A phenylalanine lying between two cysteines in the sequence marked the site on the target, a glutaredoxin domain-containing protein. A 65-residue minibinder was modelled against this residue and the loops around it. All structures and binding effects described here were computed, and none was measured.

Target sequence: MAKVIMYTTVTCPFCKMQKDYLNSKNIQFSEILVDENPDEAQKMIEISGQMGVPFTIITKDNGLQENILGFDKARIDAALGLANSE

Starting binder: SMLKRIIKLGFRLAREIGKKDKGKRIKSVTLKNVILRDGTYYLDFVVTFEDGEVVPLTIFNPEPQ

Co-folded model of the target and the binder:
């Protein structure tokens, strides 16, 4: 199963949109709130090189990792195989 | 000056999204909102591509200088 980790902020409207989308597809995910967790914000910056949310890390069963900045639905669908399930 | 630098970084970051989508042409990058909360700026951007795809994101900078 793919593992989904999403870095968000409390007030991020686009993060809410992405969570609603993933829930509508029954995709489980972990959420990390970075605006209340400076250490987690630093980890996100070290991984992504940037400070944009939502920032989504998808780790596939084969260990390959897809890092997605913003609510990029097309990349999320591709990484989770949702585009192929149509 | 601080806000100006944050906005410039935000536009640069928004353009990088298009590059990750394999050269999709960006039609526009729009700054929708600026929020200052606990000393941190949050910038709501919407990236629109020529094919009509939209990628929204929020950029924050806990140390904008």
């Amino acid at each position: 199963m793919a593992k989904v980790i999403m870095y968000t902020t409390v007030t991020c409207p686009f993060c809410k949109m992405q969570k609603d989308y993933l829930n509508s597809k029954n995709i489980q995910f972990s959420e990390i709130l970075v605006d209340e967790n400076p250490d987690e914000a630093q980890k996100m910056i070290e991984i992504s090189g940037q400070m944009g949310v939502p920032f989504t890390i998808i780790t596939k069963d084969n260990g390959l990792q897809e890092n997605i900045l913003g609510f990029d639905k097309a990349r999320i669908d591709a990484a989770l195989g949702l585009a192929n399930s149509e | 000056s601080m806000l100006k630098r944050i906005i410039k970084l935000g536009f640069r970051l928004a353009r990088e999204i298009g590059k990750k989508d394999k050269g999709k042409r960006i039609k526009s990058v729009t700054l929708k909102n600026v929020i200052l909360r606990d000393g941190t700026y949050y910038l709501d951007f919407v990236v629109t591509f020529e094919d009509g795809e939209v990628v929204p994101l929020t950029i924050f900078n806990p140390e904008p200088q």

In the starting design, the binder's third strand ran across the site, with Pro56, Thr58 and Phe60 forming backbone hydrogen bonds to target Phe71, Val53 and Met51, respectively. Binder Asp44 and Pro56 flanked the landmark phenylalanine, target Phe14, and the binder's first helix lay beside target Gln50 and Leu69. Each variant was built on and compared with the current lead, initially this design.

## Variant 1: D44R and V55L

Together, D44R and V55L came out far behind in the prediction. Binder Asp44, on the second strand, had rested against target Pro13 and Phe14, and Val55, on the third, against target Gly70 and Asp72. The variant could not be placed reliably on the target, and neither replacement could be blamed alone.

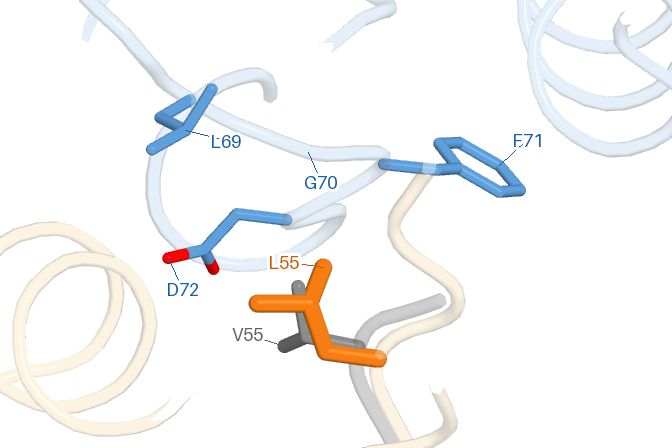
V55L is overlaid on the earlier pose beside target Leu69, Gly70, Phe71 and Asp72, with the old side chain gray, the new one orange and target residues blue. In every panel, a dashed line is a polar contact in that particular model; the description keeps to bonds found in a majority of the models.

## Variant 2: P62I

P62I left predicted binding about the same. The proline, late in the third strand, had leaned on target Met51, whereas isoleucine only grazed it, suggesting that this packing contributed little.

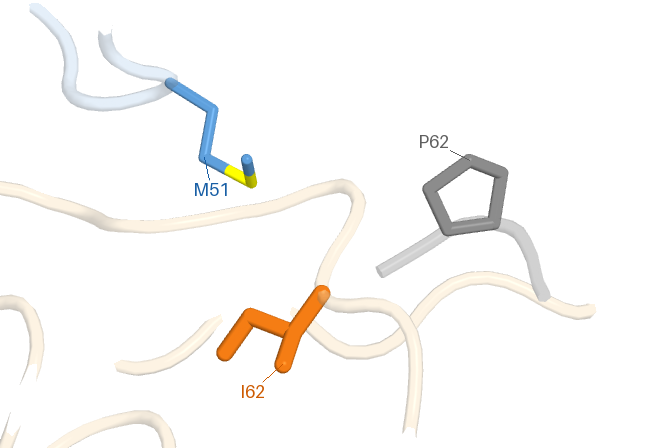
P62I is shown beside target Met51, with the old binder laid onto the new pose.

## Variant 3: N61I

N61I had a positive predicted effect and became the current lead. On the third strand, isoleucine made less contact with target Met51 than asparagine had. Nearby, binder Thr58 gained contact with target Cys12, and binder Phe60 exchanged target Thr9 for Ile45. The benefit may have been indirect, with a hydrophobic, strand-favoring residue steadying this segment.

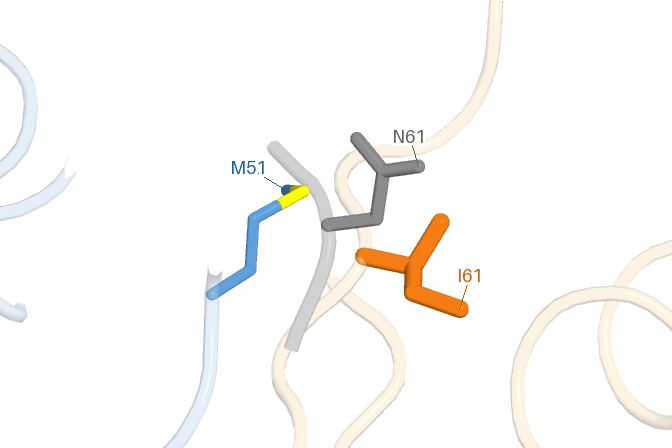
N61I is shown beside target Met51.

## Variant 4: T58L

T58L produced a far poorer predicted binder. In the middle of the third strand, threonine had fitted against target Cys12 and Val53 while pairing with the Val53 backbone. Leucine yielded no dependable placement, perhaps because its larger side chain could not fit where the backbones drew so close.

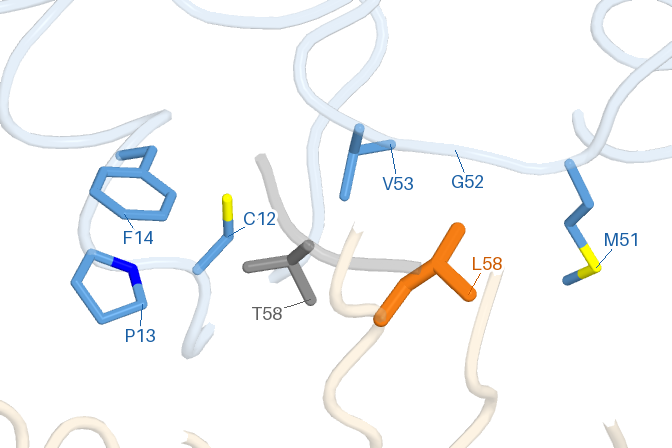
T58L is shown among target Cys12, Pro13, Phe14 and Val53.

## Variant 5: D44W

The predicted effect of D44W was neutral. Tryptophan met target Pro13 and Phe14, as aspartate had. Binder Leu13 and Tyr42 gained hydrogen bonds to target Gln50 and Asp35, respectively, while binder Asp21 and Arg37 lost salt bridges to target Arg75 and Asp35. There was apparently room for a large ring, but no net reward.

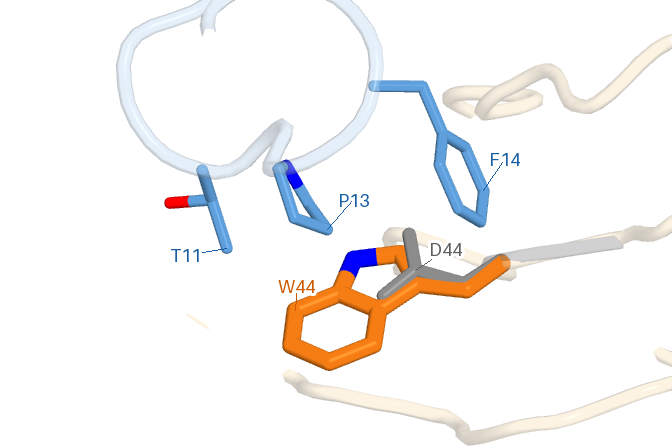
D44W is shown with target Thr11, Pro13 and Phe14.

## Variant 6: F60M

F60M came out about level with the current lead in the prediction. The ring had nestled among target Val34, Met44, Ile45, Met51 and Val53. Methionine reached only Val34 and Met51 but kept the backbone hydrogen bond, so a long, flexible nonpolar chain seemed adequate for this hydrophobic patch.

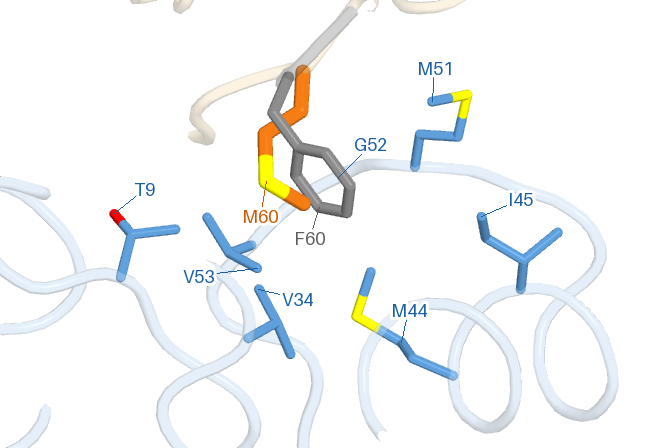
F60M is shown among target Val34, Met44, Ile45, Met51 and Val53.

## Variant 7: I61T

I61T was expected to reduce affinity. Both residues merely brushed target Met51, although binder Phe60 lost its contact with target Ile45. Threonine is branched like isoleucine but smaller and more polar, so hydrophobic bulk may have mattered here. The direct contacts did not explain the difference.

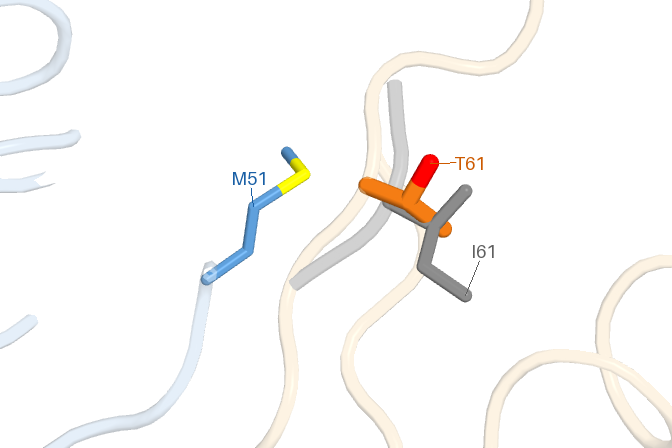
I61T is shown next to target Met51.

## Variant 8: R37K and F60V

Combining R37K with F60V had a strongly negative predicted effect. On the first strand, lysine did not maintain arginine's salt bridge to target Asp35. Valine kept the backbone bond to target Met51 but lost all the ring's packing, and binder Asp44 and Thr58 parted from target Pro13 and Cys12. Valine was plausibly too short for the patch, though neither replacement was tested alone.

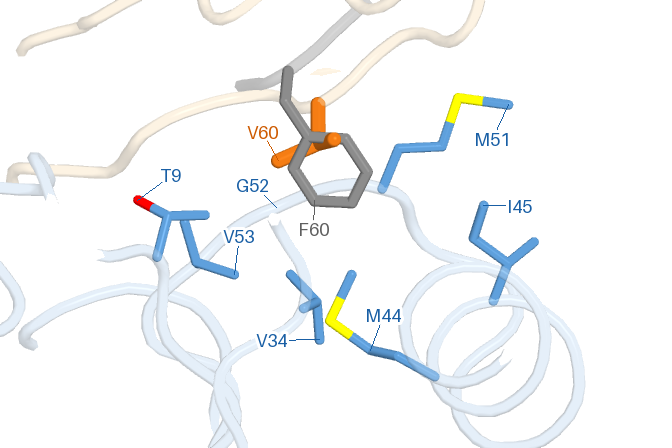
F60V is shown among target Val34, Met44, Ile45, Met51 and Val53.

## Variant 9: Y42L and D44L

With Y42L and D44L, the design fell far behind in the prediction. These second-strand neighbors had covered target Thr9, Pro13 and Phe14, and the double leucine variant found no convincing position on the target. Losing the ring at 42 may have contributed, but the two effects could not be separated.

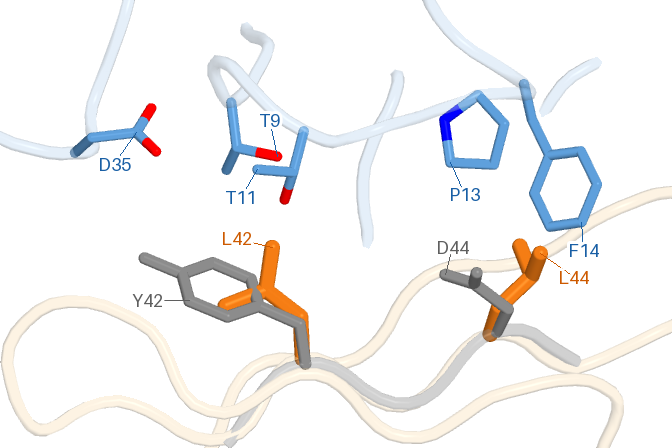
Y42L and D44L are overlaid on the earlier pose near target Thr9, Thr11, Pro13, Phe14 and Asp35.

## Variant 10: L13A

Predicted affinity hardly moved with L13A. In the current lead, this first-helix leucine had no consistent target contact, so its bulk was probably dispensable. The alanine version gained a backbone hydrogen bond to target Gln50, while third-strand contacts with target Cys12 and Ile45 lapsed.

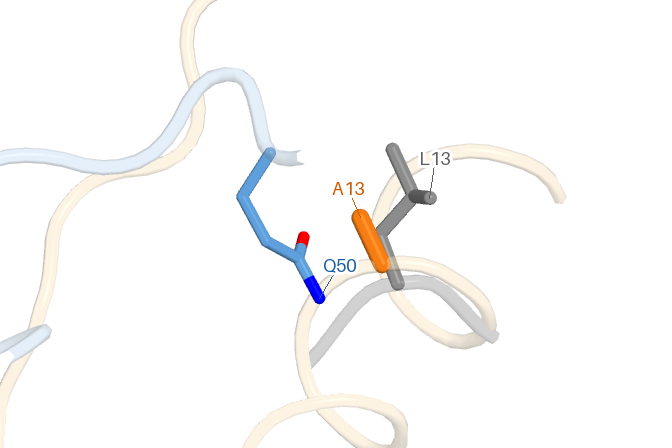
L13A is shown beside target Gln50.

## Variant 11: F60R

F60R was expected to reduce affinity sharply, and no trustworthy bound arrangement emerged. Phenylalanine had been surrounded by the target's valines, methionines and isoleucine. Arginine there would presumably bury a charge without a partner, so length alone seemed insufficient.

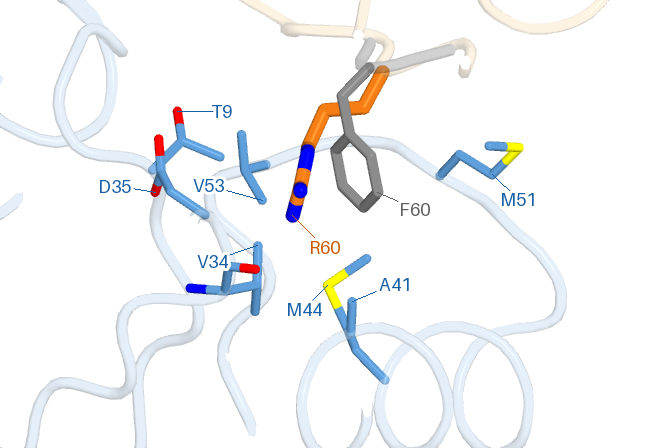
F60R is overlaid on the earlier pose among target Val34, Asp35, Met44, Met51 and Val53.

## Variant 12: Y42F

Y42F gave a comparable predicted binder. Phenylalanine preserved tyrosine's contact with target Thr9, suggesting that the hydroxyl was unnecessary. Elsewhere, binder Asp21 lost both its salt bridge to target Arg75 and its unfavorable proximity to target Asp72.

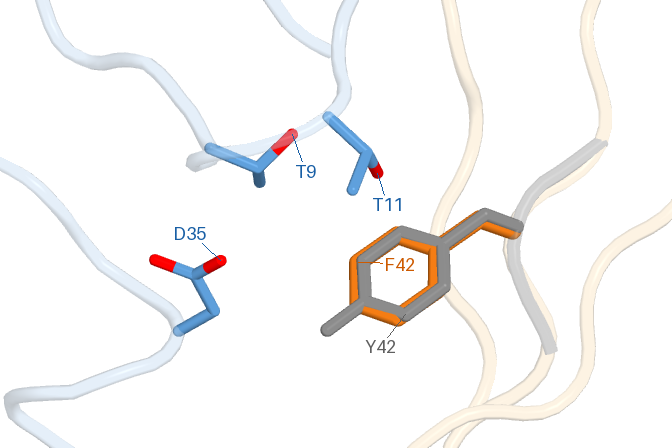
Y42F is shown with target Thr9, Thr11 and Asp35.

## Variant 13: P56V

P56V made no appreciable difference to the prediction. Like proline, valine lay against target Phe14 and Phe71 and hydrogen-bonded to the Phe71 backbone. The proline ring itself therefore seemed inessential to the third strand's fit.

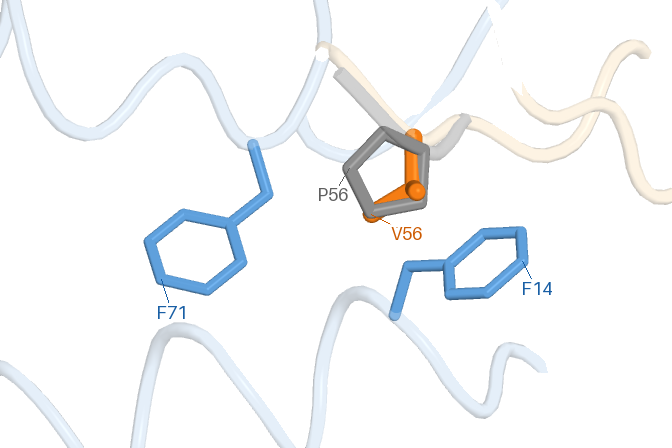
P56V is shown with target Phe14 and Phe71.

## Variant 14: V54L

V54L was expected to leave affinity roughly unchanged. Either third-strand side chain only skimmed target Phe71, so the extra carbon probably had little to engage. Binder Arg37 picked up target Thr11, while contacts with target Cys12 and Ile45 dropped away.

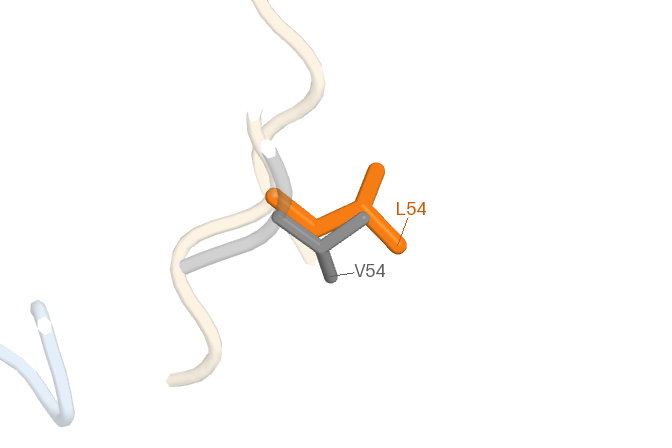
V54L is shown with no target residue close enough to draw.

## Variant 15: P56R

P56R finished about even with the current lead in the prediction. Arginine gave up packing against target Phe71 but retained the backbone bond to it and the contact with target Phe14. Together with P56V, this suggested that the backbone mattered more here than side-chain identity.

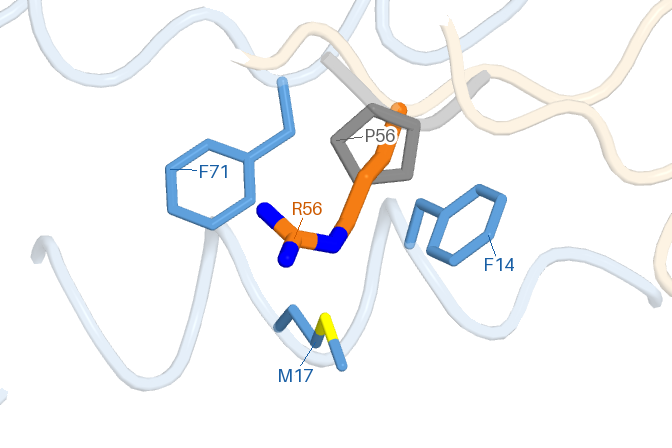
P56R is shown with target Phe14, Met17 and Phe71.

## Variant 16: Y42Q

The predicted effect of Y42Q was negative and large. Glutamine formed a hydrogen bond to target Thr11 but abandoned Thr9, and third-strand contacts with target Cys12 and Ile45 disappeared. Those last losses also occurred in neutral variants, and phenylalanine was tolerated at 42, making the missing aromatic ring the likelier cause.

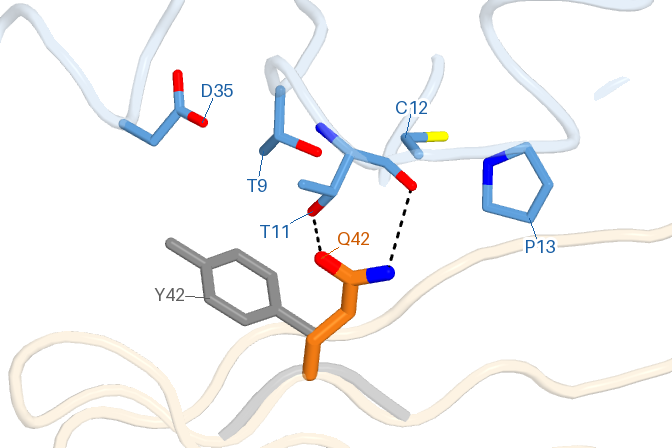
Y42Q is shown among target Thr9, Thr11, Cys12, Pro13 and Asp35.

## Variant 17: R37Q

R37Q had little effect on predicted binding. The salt bridge to target Asp35 gave way to a glancing contact with target Thr11. That ion pair was probably worth little, as is common where water competes for both charges.

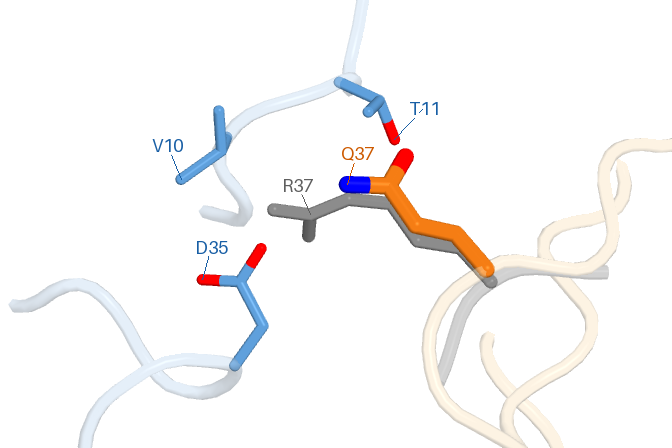
R37Q is shown near target Val10, Thr11 and Asp35.

## Variant 18: G18M and D21A

G18M with D21A came out ahead in the prediction, and both replacements were kept. In the first helix, methionine reached target Leu69, where glycine had made no lasting contact. Alanine still touched Leu69 and removed a negative charge near target Asp72, at the cost of the salt bridge to target Arg75. Added packing, reduced repulsion and better helix-forming residues could all have helped, and neither replacement could take sole credit.

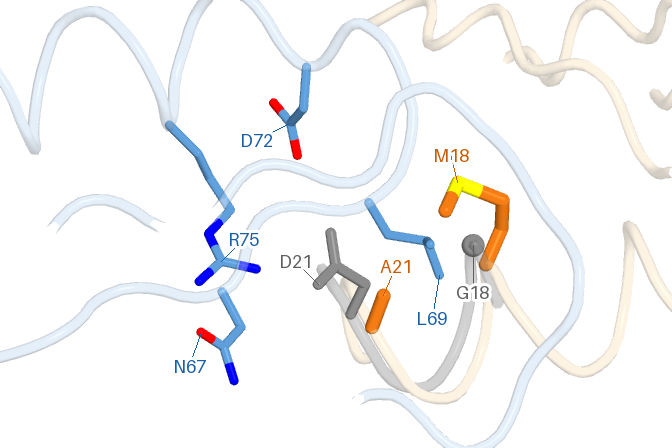
G18M and D21A are shown with target Asn67, Leu69, Asp72 and Arg75.

## The final design and the target's preferences

The best design carried N61I, G18M and D21A. It was a far better predicted binder than the start, with a confidently modelled interface in which binder Lys22 also formed a salt bridge to target Asp72.

Final binder: SMLKRIIKLGFRLAREIMKKAKGKRIKSVTLKNVILRDGTYYLDFVVTFEDGEVVPLTIFIPEPQ

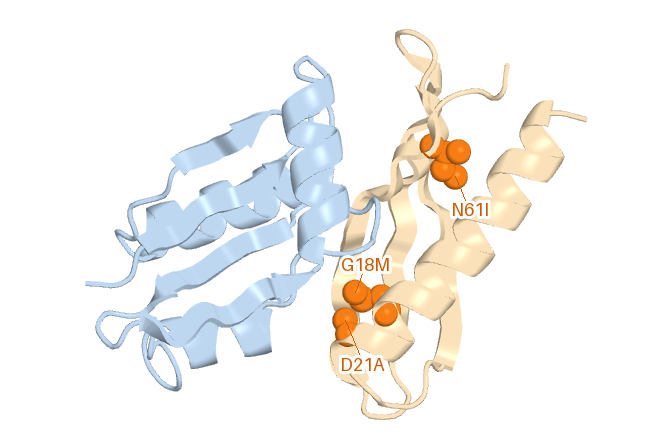
The final complex is shown with the target pale blue, the binder pale orange and side chains differing from the start as orange spheres.

The predictions favored a strand anchored through the backbone at binder positions 56, 58 and 60 to target Phe71, Val53 and Met51. Along it they preferred compact threonine at 58, phenylalanine or methionine in the hydrophobic patch at 60, and isoleucine over the polar alternatives at 61. They also favored an aromatic ring at 42 against target Thr9, and a nonpolar helix face, with binder Ile17, Met18 and Ala21, over target Leu69.

Binder positions 13, 37, 54, 56 and 62 tolerated the single replacements tried, and 44 accepted tryptophan. The predictions argued most clearly against leucine at 58, arginine at 60 and glutamine at 42. They also weighed heavily against D44R with V55L, R37K with F60V, and Y42L with D44L, though only as pairs.